Mutating a minibinder against a leucine-rich repeat protein from Gemmata

The site on this leucine-rich repeat protein mixes two kinds of chemistry. Leucine, methionine and aromatic side chains lie on a mostly helical surface beside arginines, an aspartate and a histidine. A binder has to cover the greasy groups while leaving the polar ones with a partner or access to water.

Target sequence: MFADWLEETARPAAIARARFIRLQIELANTSPDTATYPQHNFDLADEIDSLAVRWMRSWLTEFPPQVARTVWSQRLGAGAFRRGFLDGVRLSPKMFLATAPALFAAAPITSLHLHGEYSDGKMTALFTSPYLHKLHSVRLSGGWCGDRIARRLAKCSDLGAVRELDLSGCWLSDHGALDLARSPALARLSVLRVCRNRLTGFGVYMLASASTLSPLARFDAAENPGVRAPRW

Starting binder, 75 residues: MSEEEAFEAYFMEQSSLLYWSIDQKKSLEEARKMMEEVADRFLKEYDFSEEYKEIMKELIEFILPFMKWYEKMNS

A model of the two together, with the target as the first chain:
Amino acid sequence: MFADWLEETARPAAIARARFIRLQIELANTSPDTATYPQHNFDLADEIDSLAVRWMRSWLTEFPPQVARTVWSQRLGAGAFRRGFLDGVRLSPKMFLATAPALFAAAPITSLHLHGEYSDGKMTALFTSPYLHKLHSVRLSGGWCGDRIARRLAKCSDLGAVRELDLSGCWLSDHGALDLARSPALARLSVLRVCRNRLTGFGVYMLASASTLSPLARFDAAENPGVRAPRW
Amino acid sequence: MSEEEAFEAYFMEQSSLLYWSIDQKKSLEEARKMMEEVADRFLKEYDFSEEYKEIMKELIEFILPFMKWYEKMNS
């Protein structure tokens, strides 16, 4: 009786997991400029979120406990998953350094969002981490860290695989923009976001025109002082 | 003052001079001369590493194309 009930309960979580995977793939294949009705995409997103809210705890039992606690505590829900697999995490720098080996052993992480405080020691550990080569998308945020991050990125050789960088909302100045524009590590960057910082027109210009960041497919510098919406 | 602090002061002065030069409609030649004079003054006053000396030159070489671009976009 109890054992049969447990097995039947596990089957509903597995069925829900399969549907979650299918729906995320379907939503990912829907172009923003498609002729598909917007209501259909909202309905997909709502069902994806509902499945994650209801079943995430059961799905996380597939991971080692350390990884499961990390994914649960970040409260991203369905947003941690891309095409049905754990792909992205949002952590403090401290938590990332503590859990990276377990995370990257358990899942194909390519998207990283770090938020919080960055001591000089944590900065050094982050930018020498062996896991940087696996990342495609990086977002760094918190405090007044933008210029310090930009200086470290200017000297880092292991971020050559990163294609998307987001330094929005981290107090980046024109000085930080100079450091970024000079960075050889970002030569393959195709998306750069630096919204909600303190860049002037000059700071925006340096980033948009820098040969080491070329070719950018998308550059977004909205909500910076003295700068209109970019039209490069 | 540390070379980092001295460079920050240099950056701020060149940035101010950039926007003042745009406002006063200075030529690129006039702006370059003034910015090189600022750089010469900072090099005499502070002891910069060779790395920072190179960055100081590179800043001027970012500023001048920006001034040309800015003039073109606002003509």

All structures and effects described here come from prediction and may not reflect real binding.

The binder meets the target with its first and third helices. From the first, Phe7, Glu8 and Phe11 gather around target His175, while Leu18 and Tyr19 reach target Phe202. From the third, Ile55 and Glu58 meet target Arg182, and Leu59, Phe62, Ile63, Phe66 and Trp69 line the patch around target Phe202 and Tyr205. Each variant is made from the best design so far, and all mutations are in the binder.

The Leu18→Phe/Tyr19→His variant is predicted to bind far more weakly than the starting design, and no reliable complex emerges. Leu18 rests against target Phe202, and Tyr19 hydrogen bonds to target Thr200 and the backbone of Gly201 and Phe202. The shorter histidine probably cannot span that distance, though crowding by the new phenylalanine could also contribute.

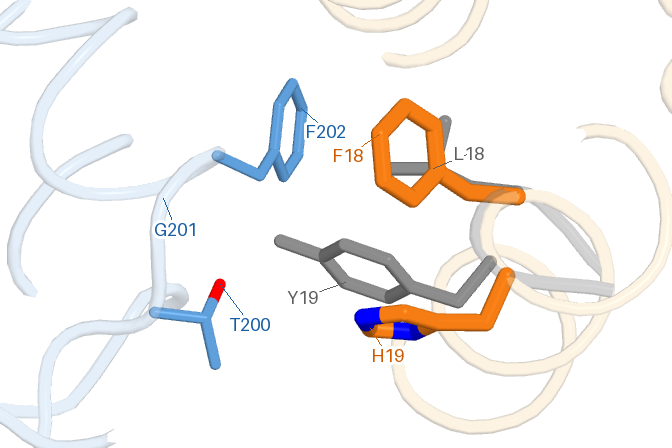
Leu18→Phe/Tyr19→His laid onto the earlier pose near target Thr200, Gly201 and Phe202, with old side chains gray, new ones orange and target residues blue. Dashes in these pictures mark polar contacts in a single prediction; some don't hold up in repeat predictions, and the text doesn't count them.

Against the target, Phe62→Leu/Phe66→Tyr performs on par with the starting design in the prediction, and is not kept. Leu62 holds on to target Phe202 but gives up Leu178, Ala181 and Met206. Tyr66 preserves the old ring's contacts with target Gly201, Phe202 and Tyr205. Binder Glu4 also gains a salt bridge to target Arg151, which may offset the smaller footprint at 62.

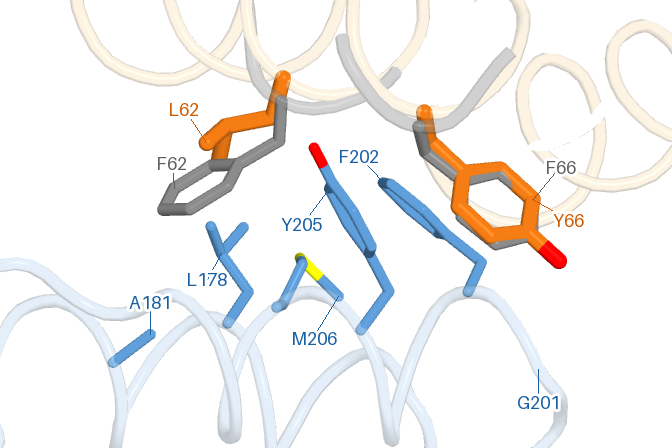
Phe62→Leu/Phe66→Tyr with target Leu178, Ala181, Gly201, Phe202, Tyr205 and Met206.

According to the prediction, Phe7→Trp/Phe66→Leu makes the binder much worse at holding the target, with no dependable placement. Phe7 lies against target His175, where tryptophan may be too bulky. Leucine at 66 remains hydrophobic but lacks the flat face that covers target Gly201, Phe202 and Tyr205. Either change could be responsible.

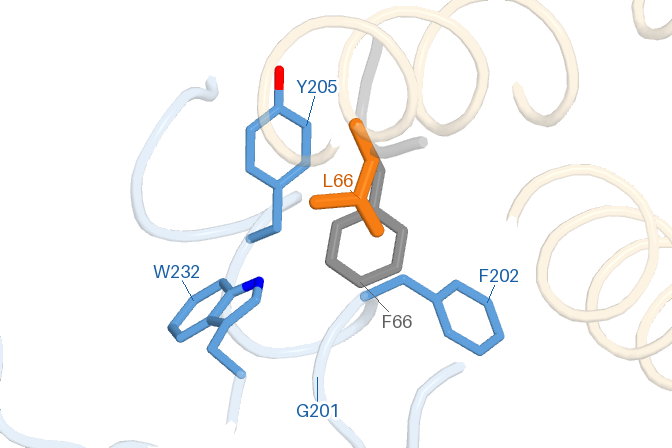
Phe66→Leu with target Gly201, Phe202, Tyr205 and Trp232.

For Glu58→Gln/Leu59→Tyr, the computed effect on binding is strongly unfavorable, and the model cannot settle on a complex. Glutamine removes the charge behind Glu58's salt bridge to target Arg182. Tyrosine puts a large ring where Leu59 fits against target Phe202, so lost attraction and crowding are both plausible.

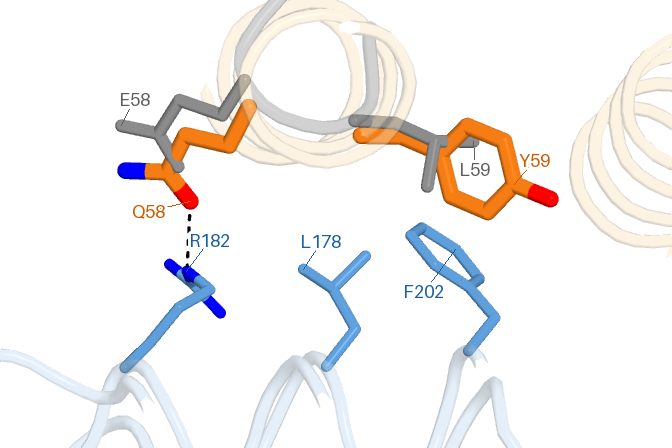
Glu58→Gln/Leu59→Tyr with target Leu178, Arg182 and Phe202.

The Ile63→Met/Pro65→Ala variant is predicted to bind more tightly than the starting design. Met63 keeps isoleucine's contact with target Phe202. Where Pro65 only grazes target Tyr205, Ala65 sits against it and makes a hydrogen bond through its backbone, and binder Leu59 now also reaches target Leu178. Proline lacks the amide hydrogen a helix needs, so replacing it may let the third helix seat better, although Met63 could share the credit. Both mutations are carried forward in the best design so far.

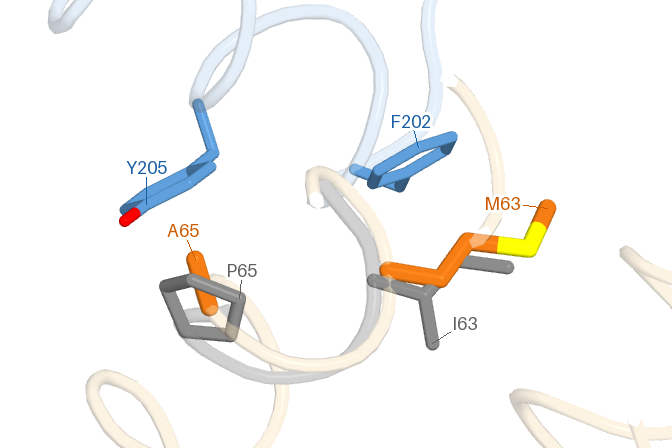
Ile63→Met/Pro65→Ala with target Phe202 and Tyr205.

In the model, Glu51→Val/Glu58→Gln performs worse than the best design so far. Valine loses Glu51's marginal contact with target Lys155. Gln58 still reaches target Arg182, but with a neutral hydrogen bond in place of the salt bridge. Since glutamine has nearly the shape of glutamate, the missing charge is a likely cause.

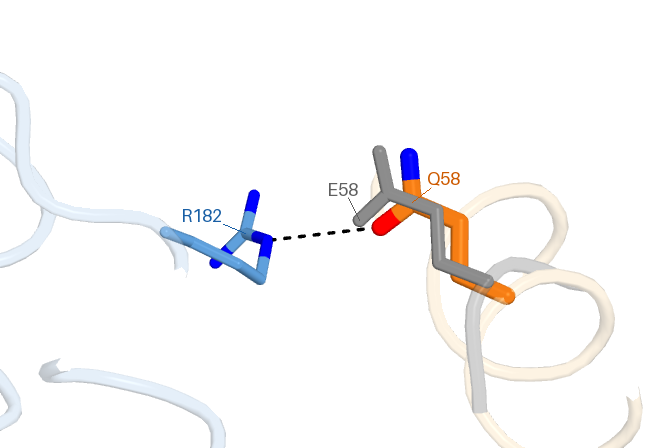
Glu58→Gln with target Arg182.

Glu51→Pro/Phe66→Met is expected to leave the binder much worse at holding the target, and yields no trustworthy pose. Glu51 hardly meets the target, but proline there may distort the third helix. Methionine replaces the rigid ring over target Gly201, Phe202 and Tyr205 with a flexible chain, which probably covers them less well.

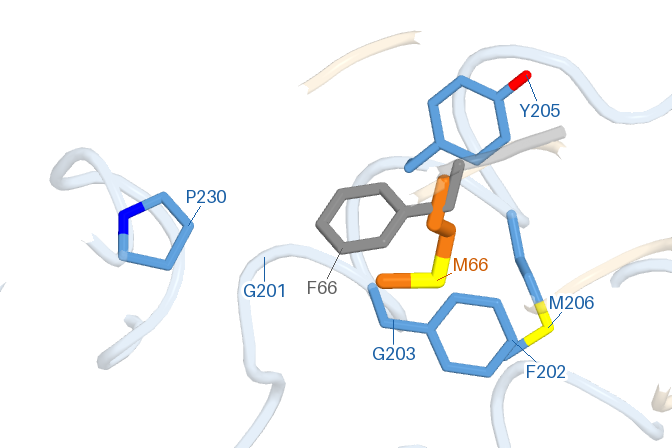
Phe66→Met laid onto the earlier pose near target Gly201, Phe202, Tyr205 and Met206.

The predicted effect of Phe11→Ser/Phe62→Trp is unfavorable. Phe11 spans target Asp174, His175 and Leu178, whereas serine only brushes His175. Trp62 retains target Phe202 and Met206 and adds Tyr205 and Ser209, but leaves Leu178, as does binder Phe7. A new hydrogen bond from binder Tyr52 to target Arg151 apparently cannot make up for uncovering that hydrophobic stretch.

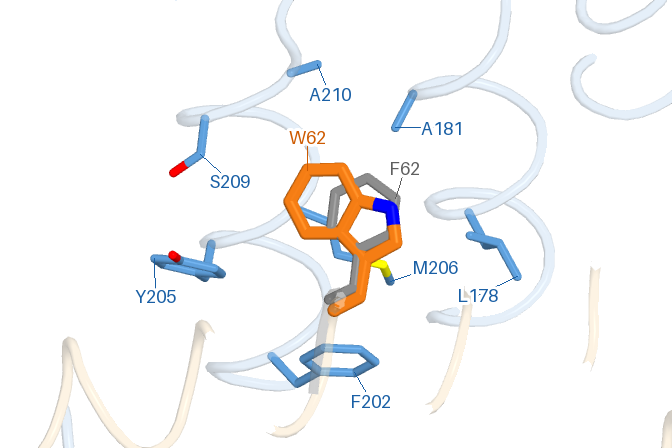
Phe62→Trp with target Leu178, Phe202, Tyr205, Met206 and Ser209.

Compared with the best design so far, Phe66→Tyr/Trp69→Phe is predicted to bind more weakly. Tyr66 still meets target Gly201, Phe202 and Tyr205, and Phe69 still meets Tyr205, so the contacts offer no clear explanation. Tyr66 appeared earlier in a neutral variant, which tentatively points to the smaller ring at 69.

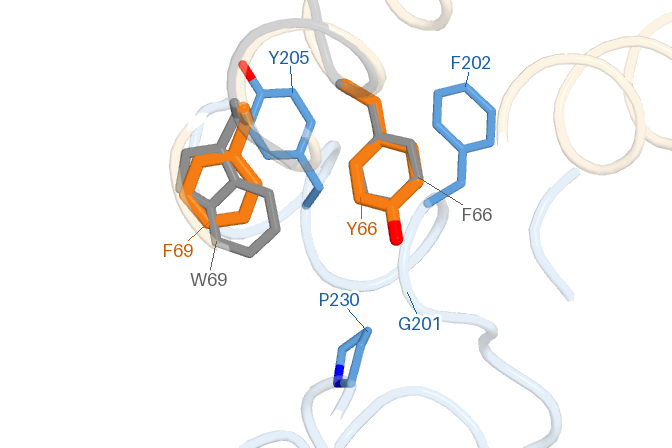
Phe66→Tyr/Trp69→Phe with target Gly201, Phe202 and Tyr205.

Against the target, Met1→Pro/Phe62→Arg is computed to perform better than the best design so far. Position 1 has no stable target contact before or after. Arg62 lies against target Leu178, Phe202 and Met206, just as phenylalanine does, while binder Leu59 loses Leu178. Arginine's aliphatic stem and flat guanidinium can cover nonpolar surface with the charge facing water, but the contacts do not explain the gain, and neither mutation is tested alone. Both are carried forward.

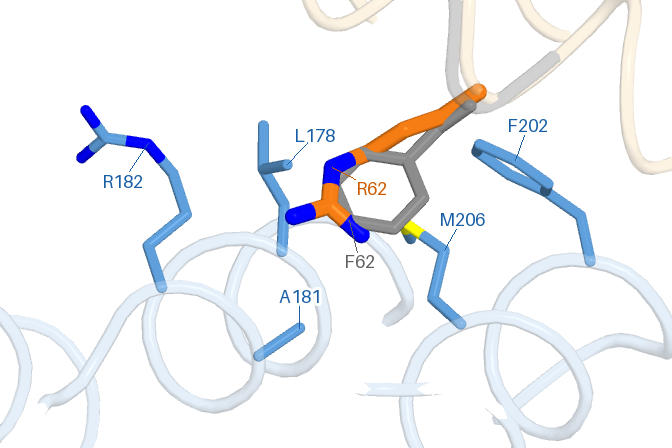
Phe62→Arg with target Leu178, Ala181, Arg182, Phe202 and Met206.

According to the prediction, Glu58→Asn/Met63→Gln makes the binder far worse at holding the target, without a credible docked arrangement. Asparagine is shorter than glutamate and uncharged, so it cannot form the salt bridge to target Arg182. Glutamine brings a polar amide to where Met63 touches target Phe202. Both probably cost something.

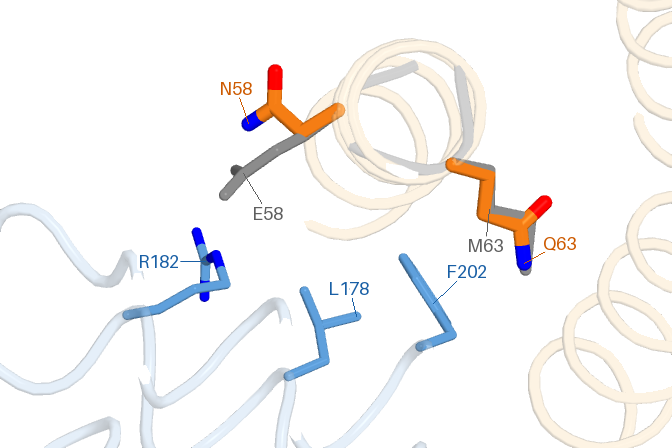
Glu58→Asn/Met63→Gln laid onto the earlier pose near target Leu178, Arg182 and Phe202.

For Ser21→Leu/Glu29→Ala, the modelled effect on binding is about neutral, and the mutations are not kept. Position 21 in the first helix and position 29 in the second make no lasting target contact in either form. The added hydrophobicity seems to have nothing on the target to cover.

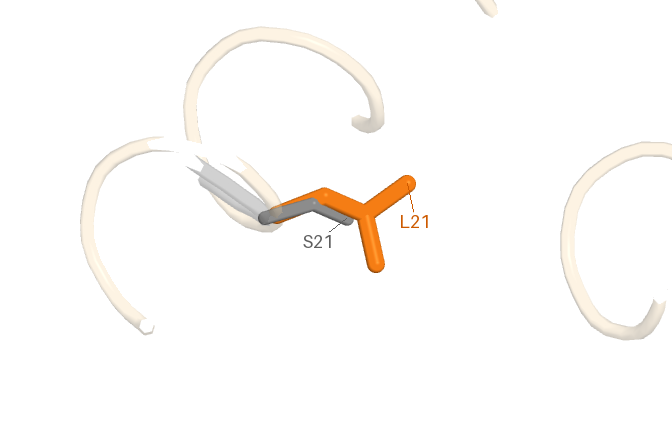
Ser21→Leu, with no target residue close enough to be drawn.

The Glu4→Ile/Leu59→Met variant is predicted to bind far more weakly than the best design so far. Position 4 only skims target Arg151 either way, though isoleucine removes a complementary charge. Met59 loses leucine's contact with target Phe202 and merely grazes Leu178. Compact, branched leucine may fill this space better than a chain of similar greasiness.

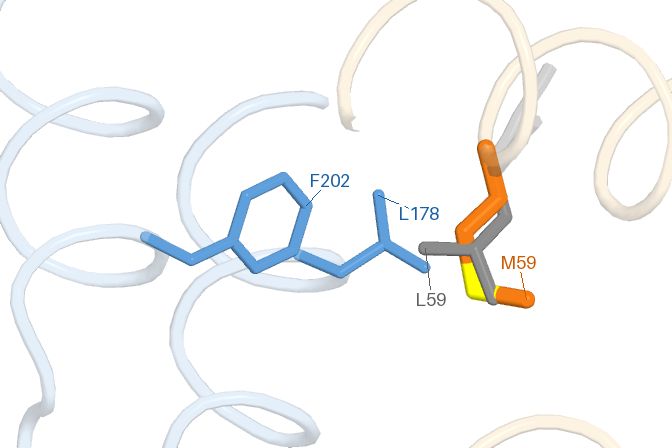
Leu59→Met with target Leu178 and Phe202.

In the prediction, Glu4→Gln/Glu58→Arg performs much worse than the best design so far, and no convincing complex forms. Glutamine neutralizes a residue at the fringe of target Arg151. Arg58 puts a positive charge opposite target Arg182, presumably turning a salt bridge into repulsion.

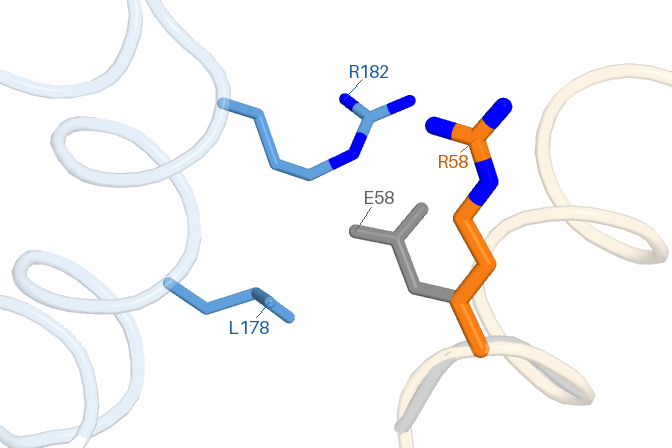
Glu58→Arg laid onto the earlier pose near target Leu178 and Arg182.

Phe11→Ser/Trp69→Val is expected to make the binder far worse at holding the target, leaving its position uncertain. Both helices lose an aromatic contact, Phe11 over target Asp174, His175 and Leu178, and Trp69 against target Tyr205. The small replacements probably leave both patches exposed.

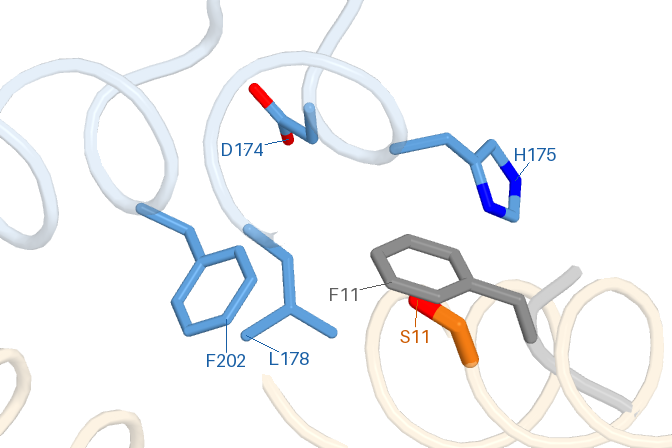
Phe11→Ser with target Asp174, His175, Leu178 and Phe202.

The computed effect of Phe11→Arg/Glu58→Met is strongly unfavorable, with no reliable binding geometry. Arginine might in principle pair with target Asp174, but it replaces the ring that also covers His175 and Leu178. Methionine has the length to lie along target Arg182 but no charge to pair with it. The two effects cannot be separated.

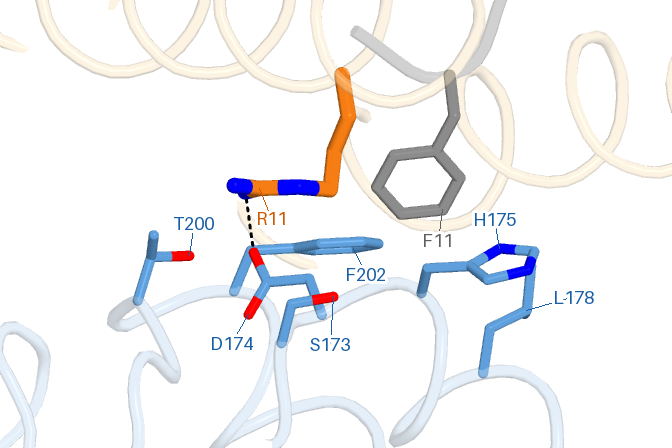
Phe11→Arg with target Asp174, His175 and Leu178.

The Phe66→Asn/Asn74→Arg variant is predicted to bind far more weakly, and the model finds no secure pose. Asn74 has no steady contact with the target, so suspicion falls on position 66. Small, polar asparagine is a poor substitute for a ring against target Gly201, Phe202 and Tyr205.

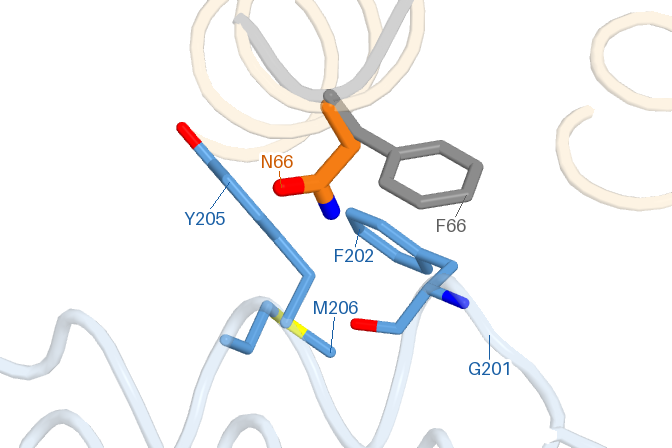
Phe66→Asn laid onto the earlier pose near target Gly201, Phe202, Tyr205 and Met206.

Against the target, Ile55→Phe/Arg62→Lys is modelled to perform worse than the best design so far. Phe55 meets target Arg182, as isoleucine does. Lys62 keeps the positive charge and the contacts with target Leu178 and Phe202, but loses Met206. Arginine's reach and flat end may matter more than its charge, although the bulkier residue at 55 could also be at fault.

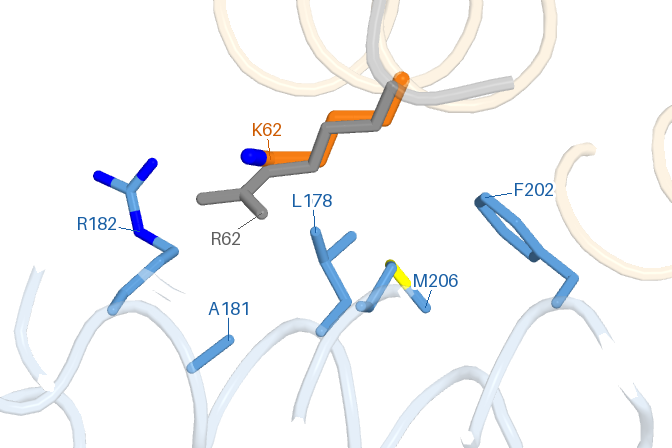
Arg62→Lys with target Leu178, Ala181, Arg182, Phe202 and Met206.

The best design overall carries Met1→Pro/Phe62→Arg/Ile63→Met/Pro65→Ala. It is predicted to bind better than the starting design, and its interface is modelled with confidence.

Final binder: PSEEEAFEAYFMEQSSLLYWSIDQKKSLEEARKMMEEVADRFLKEYDFSEEYKEIMKELIERMLAFMKWYEKMNS

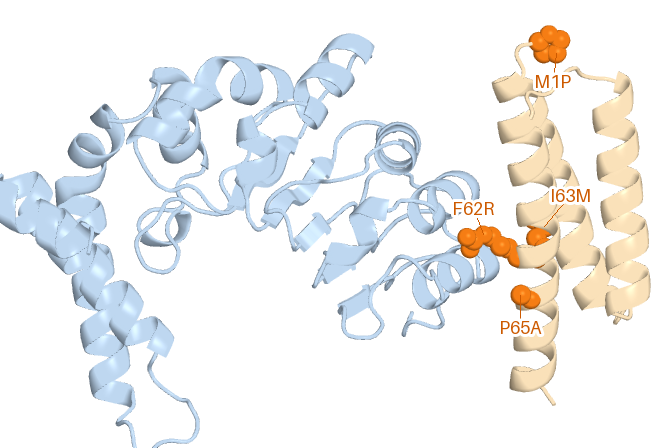
The final complex, with the target pale blue, the binder pale orange and the side chains that differ from the start as orange spheres.

The predictions favor a binder that surrounds target Phe202 with nonpolar surface, here from Leu18, Leu59, Met63 and Phe66. They favor an aromatic ring at binder position 66 over target Gly201 and Tyr205, and a large ring, Trp69, beside Tyr205. Binder position 62 accepts varied chemistry, with arginine spanning target Leu178, Phe202 and Met206 in the best design. On the first helix, they favor keeping Phe7 and Phe11 over target His175 and Leu178.

The favored polar contacts are binder Glu58 paired with target Arg182, flanked by Ile55, and binder Tyr19 hydrogen bonding to target Thr200 and the neighboring backbone. Binder Glu8 also hydrogen bonds to target His175, but is never varied. Because the mutations come in pairs, these preferences are inferences. The predictions argue against removing or reversing the charge at 58, placing small or charged side chains at 11, using nonaromatic ones at 66, replacing Leu59, and putting proline in the third helix.